# Side-chain replacements in a minibinder for a DUF1492 protein

The starting design is a 77-residue minibinder that lays its first helix across a mostly helical surface of its target, a DUF1492 domain-containing protein from Ruminococcus. All structures and binding outcomes here come from modeled complexes, so they are computed rather than measured.

Target sequence: MTGKEFLWQYIMIDRKIRSVKLQLDSMTEVAKENAMSSVFQNEITDLKNELKNLILESAAVKRCILDRIQMIENDERRQILIKRYLDNKTVVTISKEMFMTYQGIYYHLEIGEKEIEKLI

Starting design: SRAIGIIVAIRMISRVVLEEDSEDGRKLAEYAKEQLKKLISWESFMENVRGLEGVDKELIEKYLKEADEELRAAEAS

In silico complex, binder last:
């Protein structure tokens, strides 16, 4: 597993949580508008269980990633990694918040990903 | 059936959200959700989603093909 793959895990789980919530909302709306059937109810139950498991996994993965980021000595690099991979901020937003060029942000991301890879 | 078609469409939208981290993926997911609200038949849903402008047509066809295969498999069982 690369450092980038390790760091990206939280965003991936968060995307899946949003997708499952969207499916739940859509399925619930459809069930209200149409005759209720066991097919819809079974799917709703499965989605609720999946959501519960994803939320637990998300919390665990976030802690794991944060623990590794906290091992990095460079304060600016730690903040950039947290903003990018845990807060899901764009490079544009990070550049504004850190008063740093896009190139500077990309440099810290590249180096930080390599440092994390050594700590896995 | 219409119920199965709705479930397959919802699953397709989920796959787009999970697999496509792009502006085209976000547009496709949002448009397909709007077309789902109008779903009369699976064929009309596919036709409406194919009409989405400003999104890579190969991306649209990829997900519609996968969803159509899923529907056919579900109806055969």
């Amino acid at each position: 597993m690369t450092g980038k793959e390790f760091l990206w895990q939280y965003i991936m789980i968060d995307r899946k949580i949003r997708s499952v919530k969207l499916q739940l909302d859509s399925m619930t709306e459809v069930a209200k508008e149409n005759a209720m059937s066991s097919v819809f109810q079974n799917e709703i139950t499965d989605l609720k269980n999946e959501l519960k498991n994803l939320i637990l996994e998300s919390a665990a993965v976030k802690r794991c990633i944060l623990d590794r980021i906290q091992m990095i000595e460079n304060d600016e690099r730690r903040q950039i990694l947290i903003k990018r991979y845990l807060d899901n901020k764009t490079v544009v937003t990070i550049s504004k918040e850190m008063f740093m060029t896009y190139q500077g942000i990309y440099y810290h991301l590249e180096i930080g990903e390599k440092e994390i890879e050594k700590l896995i | 059936s219409r119920a199965i078609g709705i479930i397959v469409a919802i699953r397709m939208i989920s796959r787009v959200v999970l697999e496509e981290d792009s502006e085209d993926g976000r547009k496709l997911a949002e448009y397909a959700k709007e077309q789902l609200k109008k779903l009369i038949s699976w064929e009309s849903f596919m036709e409406n989603v194919r009409g989405l402008e400003g999104v890579d047509k190969e991306l649209i066809e990829k997900y519609l093909k996968e969803a159509d295969e899923e529907l056919r498999a579900a109806e055969a069982s």

At one end of the helix, binder Ala3, Ile6, Ile7 and Ile10 cover a hydrophobic patch formed by target Met27, Val30, Val39 and Phe40. Nearby, binder Arg11 makes a salt bridge with target Glu43. Farther along, binder Ser14 hydrogen-bonds to target Ser19 and Gln23, binder Leu18 rests on target Lys16 and Ser19, and Asp21, in the binder's following loop, pairs with target Arg15. Every replacement is made in the binder's current lead, which at first is the starting design.

## Ile7→Leu and Arg11→Tyr

Ile7 sits against target Met27, Val39 and Phe40, while Arg11 pairs with target Glu43. What happens when they become leucine and tyrosine?

Result: The mutant is less likely to bind, by the model, and has no reliable placement on the target. Tyrosine cannot form the salt bridge, a plausible cost, though leucine's different branching may also matter.

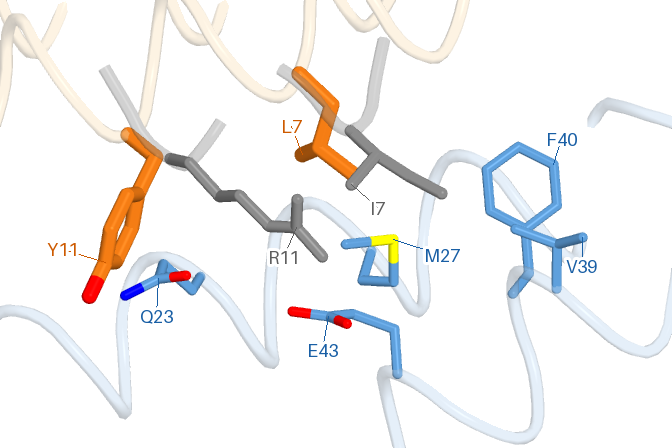
Ile7→Leu and Arg11→Tyr are overlaid on the earlier design's pose, with old side chains gray, new ones orange, and target Gln23, Met27, Val39, Phe40 and Glu43 blue. Throughout, dashed lines are the polar contacts of just the one model drawn; a bond that most other predictions lack is treated as absent in the text.

## Arg11→Asp and Val17→Phe

Arg11 offers target Glu43 a positive charge, and Val17, later in the helix, only grazes target Leu22. How do aspartate and phenylalanine fare in their places?

Result: The pair is predicted to impair binding, and the modeled complex is too uncertain to read. Aspartate probably repels target Glu43, but its effect cannot be separated from that of the phenylalanine.

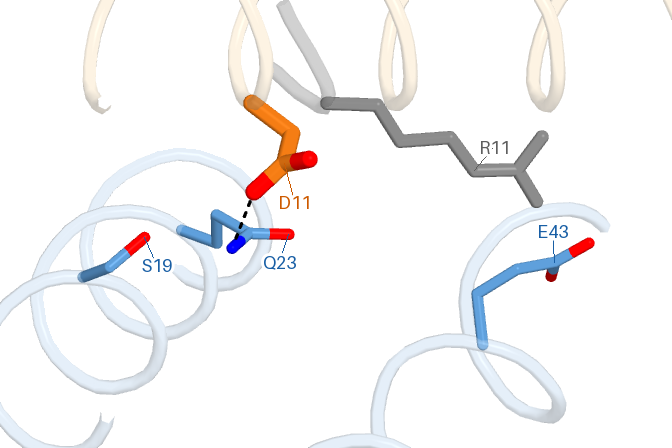
Arg11→Asp is shown with target Ser19, Gln23 and Glu43.

## Ser14→Leu

Ser14 hydrogen-bonds to target Ser19 and Gln23. What does a larger, nonpolar side chain do here?

Result: Leucine makes binding less likely, by the model, and no dependable pose emerges. Its side chain cannot hydrogen-bond and may be too bulky for the gap between the helices.

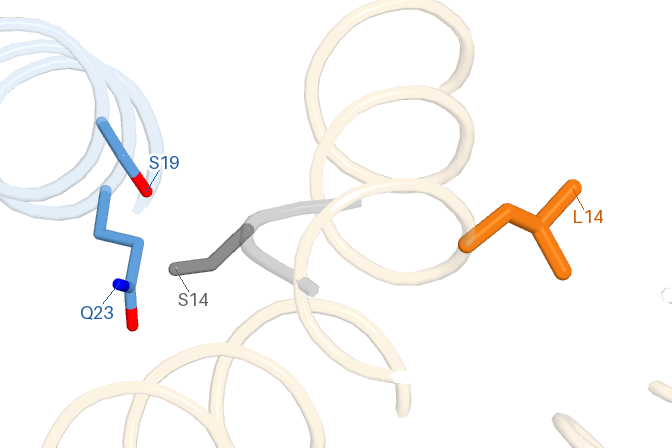
Ser14→Leu is overlaid on the earlier design's pose beside target Ser19 and Gln23.

## Ile10→Met

Ile10 lies against target Gln23, Ser26 and Met27. How does methionine, also hydrophobic but unbranched, compare?

Result: Binding is predicted to be impaired, so the starting design remains the current lead. A more flexible chain may cost more to hold in place, but there is no trustworthy pose to support an explanation.

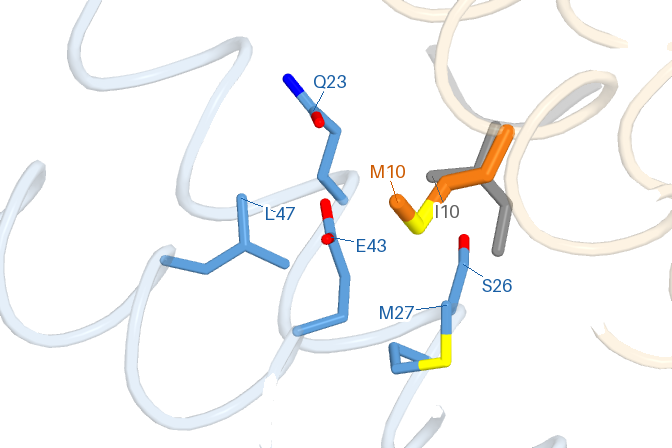
Ile10→Met appears with target Gln23, Ser26, Met27, Glu43 and Leu47.

## Ser14→Gly

Besides hydrogen-bonding to target Ser19 and Gln23, Ser14 presses against that glutamine. What follows from removing its side chain?

Result: Glycine is predicted to improve binding greatly, and this mutant becomes the current lead. The backbone hydrogen bond with target Ser19 survives, the serine's other contacts go, and binder Ile13 now meets target Leu22. Although glycine usually destabilizes a helix, here it probably lets binder and target fit more closely.

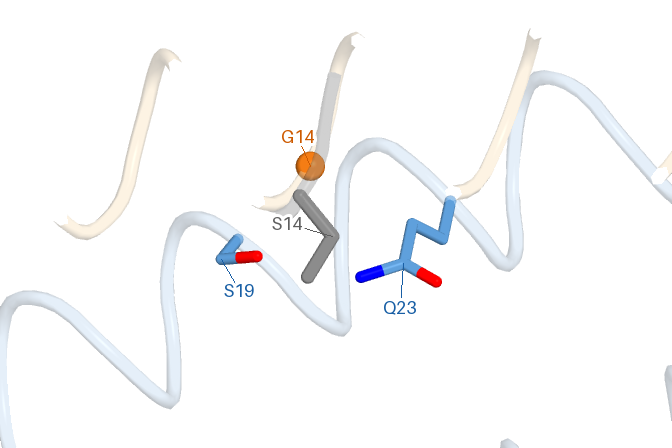
Ser14→Gly is shown with target Ser19 and Gln23.

## Ile13→Ala

Ile13, next to the new glycine, leans on target Leu22. What is the effect of trimming it to a methyl group?

Result: By the model, the mutant is more likely to bind, and it takes over as the current lead. Ala13 hardly reaches target Leu22, so added contact does not explain the gain. Alanine's strong preference for helices may steady the stretch beside Gly14.

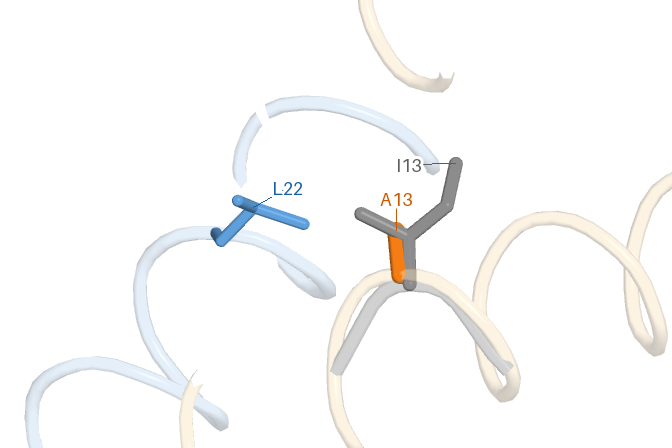
Ile13→Ala is drawn beside target Leu22.

## Ile10→Leu and Leu36→Ala

Ile10 touches target Gln23, Ser26 and Met27, while Leu36, on the binder's second helix, just brushes target Val30. How does the design respond to leucine at 10 and alanine at 36?

Result: Together they are predicted to improve binding, and both are carried forward. Leu10 keeps target Ser26 and Met27 but leaves Gln23. Binder Ile6 loses target Val30, while binder Ile7 picks up target Val39, as in the starting design. On the second helix, binder Lys33 and Lys37 gain target Leu22 and Ser26, respectively. That helix may now sit closer, though neither replacement can be credited alone.

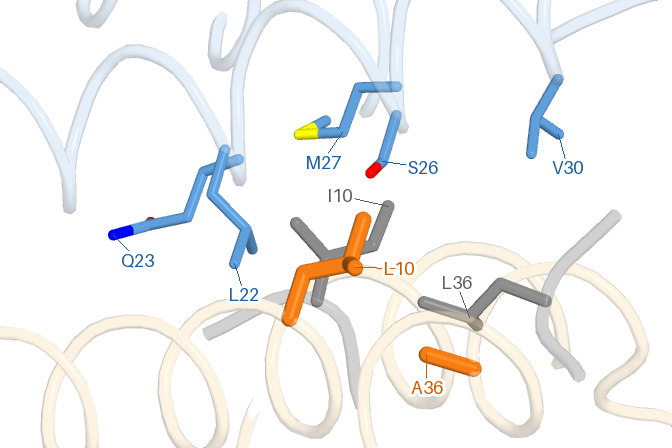
Ile10→Leu and Leu36→Ala appear with target Leu22, Gln23, Ser26, Met27 and Val30.

## Gly14→Tyr and Val17→Leu

In the current lead, Gly14 has a backbone hydrogen bond with target Ser19, and Val17 rests on target Arg18 and Ser19. What if both residues grow?

Result: The model makes this mutant less likely to bind. Tyr14 reaches target Leu22, Gln23 and Ser26, hydrogen-bonding to the last, but Leu17 finds no steady partner and binder Asp21 loses its salt bridge with target Arg15. The added bulk seems to buy local contacts at the expense of the wider fit.

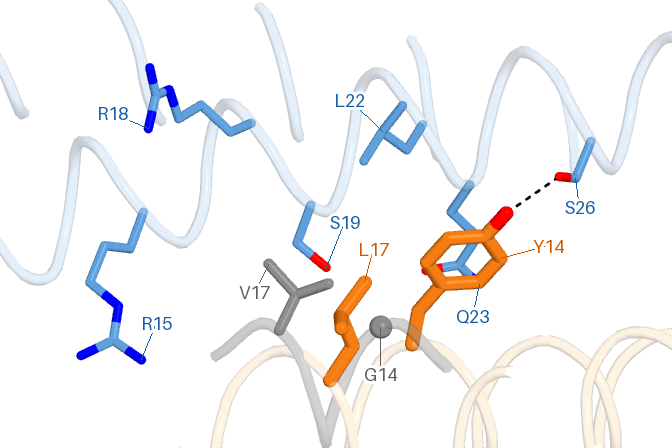
Gly14→Tyr and Val17→Leu are shown with target Arg15, Arg18, Ser19, Leu22, Gln23 and Ser26.

## Val17→Glu

Val17 lies against target Arg18 and Ser19. How does a negative charge fare near that arginine?

Result: Glutamate is predicted to impair binding severely. It forms no salt bridge with target Arg18 and only skims target Leu22. Valine's packing is apparently lost with nothing in return, since a nearby opposite charge does not guarantee pairing.

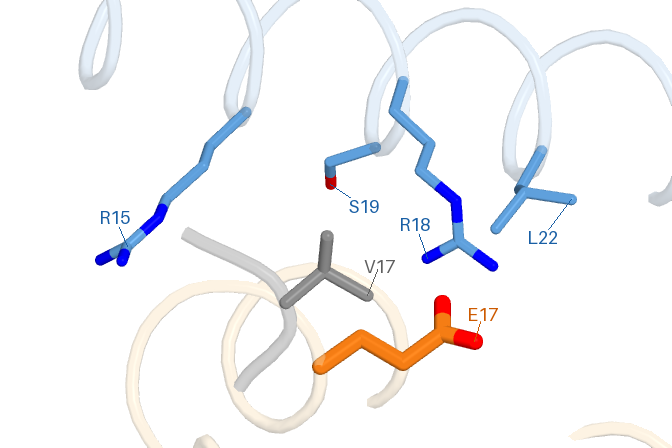
Val17→Glu is drawn among target Arg15, Arg18, Ser19 and Leu22.

## Ile7→Lys and Ala13→Leu

Ile7 now nestles among target Met27, Val39, Phe40 and Glu43, and Ala13 scarcely meets target Leu22. What do lysine and leucine do in these places?

Result: This mutant is far less likely to bind, by the model. Lys7 retains only target Phe40. Leu13 gains target Leu22, but binder Lys33 loses it, and binder Lys37 no longer packs against target Ser26. A charge in the hydrophobic patch is a likely cause, although bulk at 13 may contribute.

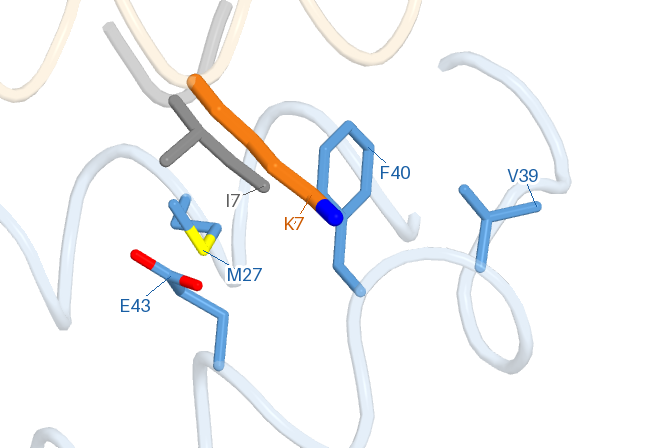
Ile7→Lys is shown with target Met27, Val39, Phe40 and Glu43.

## Leu18→Glu

Leu18, late in the first helix, lies along target Arg15 and Lys16. What does glutamate do beside these basic residues?

Result: Predicted binding is about the same, and the current lead keeps leucine. Glu18 makes a salt bridge with target Lys16 but leaves target Arg15, so gain and loss may cancel.

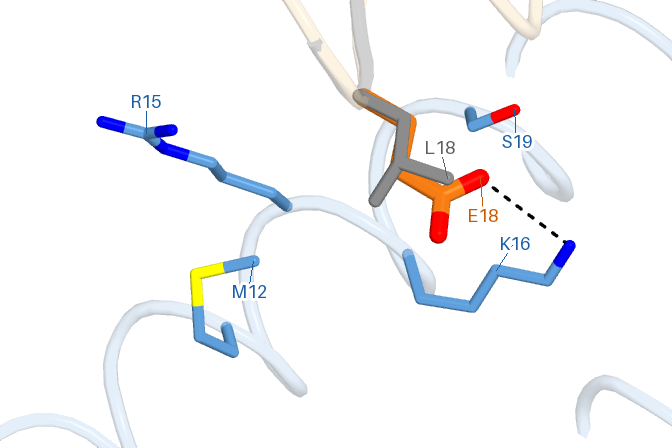
Leu18→Glu appears with target Met12, Arg15, Lys16 and Ser19.

## Gly14→Ala

Gly14 meets target Ser19 through a backbone hydrogen bond. What difference does a methyl group make?

Result: Binding becomes far less likely, by the model. Ala14 touches target Gln23, but the hydrogen bond disappears, as do the contacts of binder Ala3, Val17 and Lys33 with target Phe40, Arg18 and Leu22, respectively. Such scattered losses suggest that even a small side chain here shifts the whole binder.

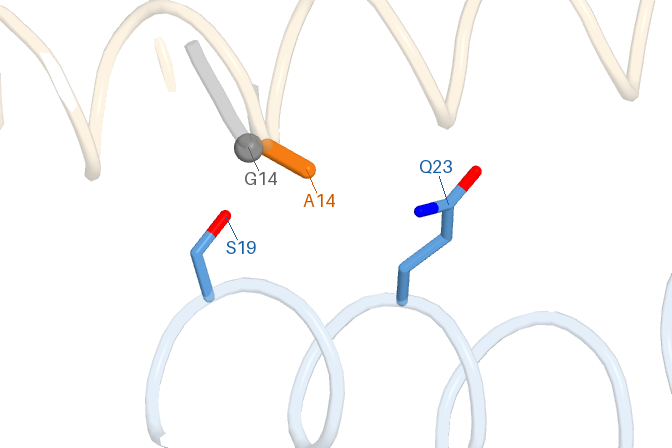
Gly14→Ala is drawn beside target Ser19 and Gln23.

## Arg15→Thr

The binder's own Arg15, in the first helix, has only glancing contact with target Ser19. What happens with a short, uncharged threonine?

Result: The prediction is essentially unchanged, and the replacement is not kept. Thr15 is just as marginal to target Ser19, suggesting that this position adds little to the interface.

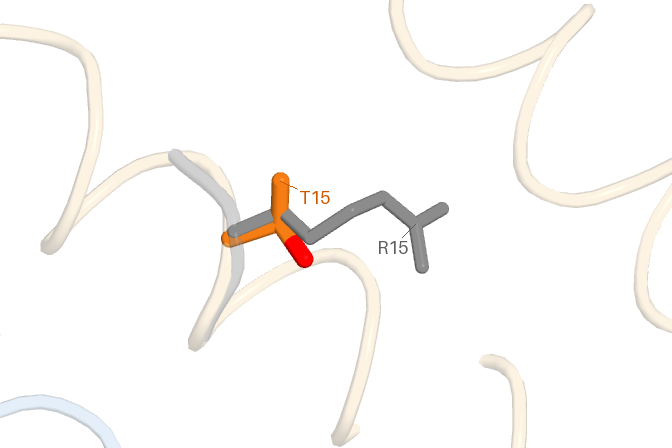
Arg15→Thr is shown with no target residue near enough to draw.

## Val17→Tyr and Leu18→Tyr

Val17 contacts target Arg18 and Ser19, and Leu18 contacts target Arg15 and Lys16. How does a pair of aromatic rings compare?

Result: The tyrosines are predicted to impair binding. Both keep the old partners, with Tyr17 adding target Leu22 and Tyr18 adding target Met12 and a backbone hydrogen bond to target Arg15. Binder Asp21, however, loses its salt bridge. The rings may crowd this end of the interface, though the contacts do not settle the cause.

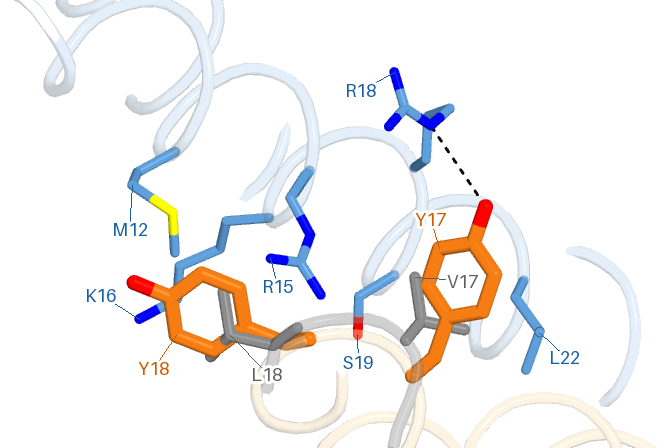
Val17→Tyr and Leu18→Tyr appear with target Met12, Arg15, Lys16, Arg18, Ser19 and Leu22.

## Ile6→Leu

Ile6, early in the first helix, rests on target Phe40. What comes of moving its branch point?

Result: The mutant is about as likely to bind, by the model, so isoleucine stays. Leu6 holds target Phe40 and adds Val30. This edge of the patch seems to accept either hydrophobic shape.

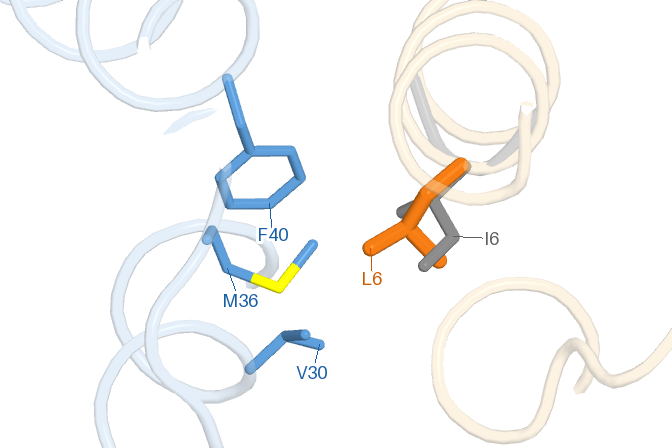
Ile6→Leu is shown with target Val30, Met36 and Phe40.

## Asp21→Phe

From its loop, Asp21 lies against target Arg15 and forms a salt bridge with it. What if a ring replaces the charge?

Result: Predicted binding holds roughly level, and the current lead is unchanged. Phe21 settles against target Trp8 and Arg15, while binder Val17, Leu18 and Glu20 gain backbone hydrogen bonds with that arginine. These probably offset the missing salt bridge.

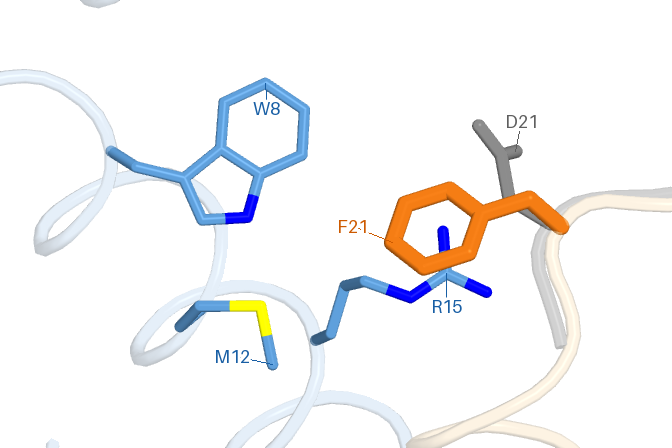
Asp21→Phe is drawn with target Trp8, Met12 and Arg15.

## Arg11→Ser

Arg11 still pairs with target Glu43. How does a small, neutral, polar residue perform there?

Result: Serine is predicted to impair binding sharply, leaving no credible pose. It has neither arginine's reach nor its charge. Because this replacement comes alone, it points to the salt bridge as an anchor, consistent with the earlier tyrosine and aspartate mutants.

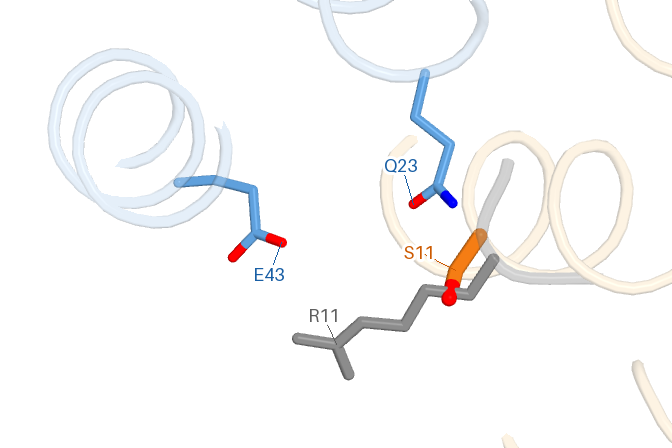
Arg11→Ser appears beside target Gln23 and Glu43.

## Leu18→Met

Leu18 touches target Arg15 and Lys16. What does a more flexible hydrophobic chain change?

Result: The model finds binding about equally likely, and leucine is retained. Met18 keeps target Lys16 and trades target Arg15 for Ser19. As with glutamate, the position appears to tolerate different ways of meeting the lysine.

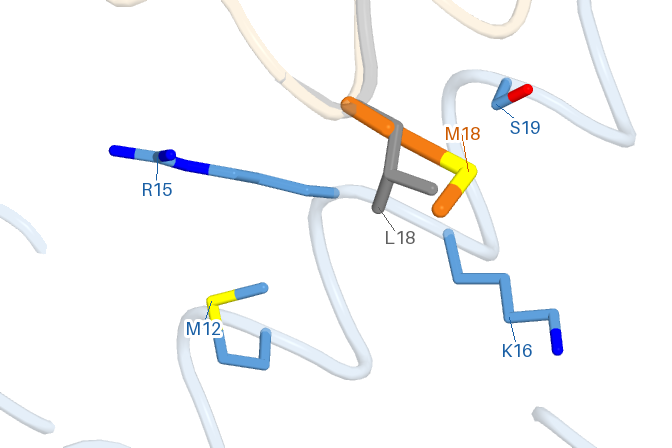
Leu18→Met is shown with target Met12, Arg15, Lys16 and Ser19.

## Lys37→Tyr

Lys37, on the second helix, stretches over target Ser26, Glu29 and Val30 and forms a salt bridge with the glutamate. How does tyrosine fare?

Result: It is predicted to impair binding, so lysine stays. Tyr37 keeps target Ser26 and Val30 and hydrogen-bonds to the serine, but loses target Glu29. Lysine probably suits this spot because it combines a nonpolar stem with a charged tip.

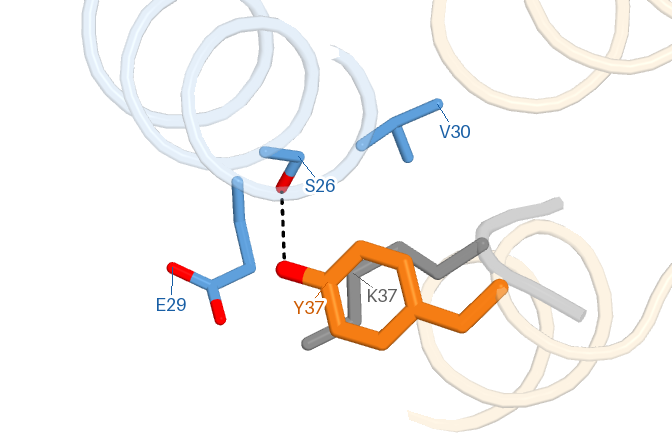
Lys37→Tyr is drawn with target Ser26, Glu29 and Val30.

## The best design of the series

The best design carries Ile10→Leu, Ile13→Ala, Ser14→Gly and Leu36→Ala. By the model, it is far more likely to bind than the starting design, and its interface is predicted with confidence.

Final design: SRAIGIIVALRMAGRVVLEEDSEDGRKLAEYAKEQAKKLISWESFMENVRGLEGVDKELIEKYLKEADEELRAAEAS

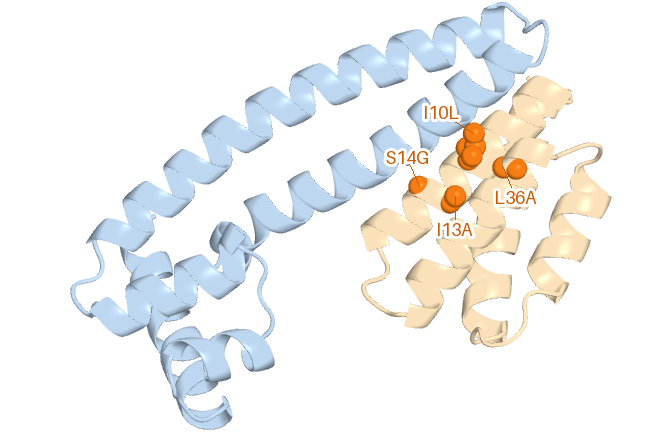
The whole final complex is shown with the target pale blue, the binder pale orange, and side chains that differ from the start as orange spheres.

## What this target wants from a binder

The predictions favor a helix with glycine at binder position 14, opposite target Ser19, and alanine over isoleucine at 13. They favor nonpolar side chains at binder positions 3, 6, 7 and 10 to cover the patch around target Met27, Val39 and Phe40. Isoleucine and leucine serve equally at 6, whereas the evidence for leucine at 10 comes only together with alanine at 36. Positive charges are favored at binder positions 11 and 37, facing target Glu43 and Glu29, and compact valine at 17, against target Arg18 and Ser19. Binder positions 15, 18 and 21 allow more variety.

The predictions argue against a side chain at 14, losing arginine at 11, methionine at 10, glutamate at 17 and tyrosine at 37. Paired replacements also warn, less directly, against a charge at 7 and large rings at 17 and 18. On this surface, a close fit and well-placed charges appear to matter more than extra contacts from larger side chains.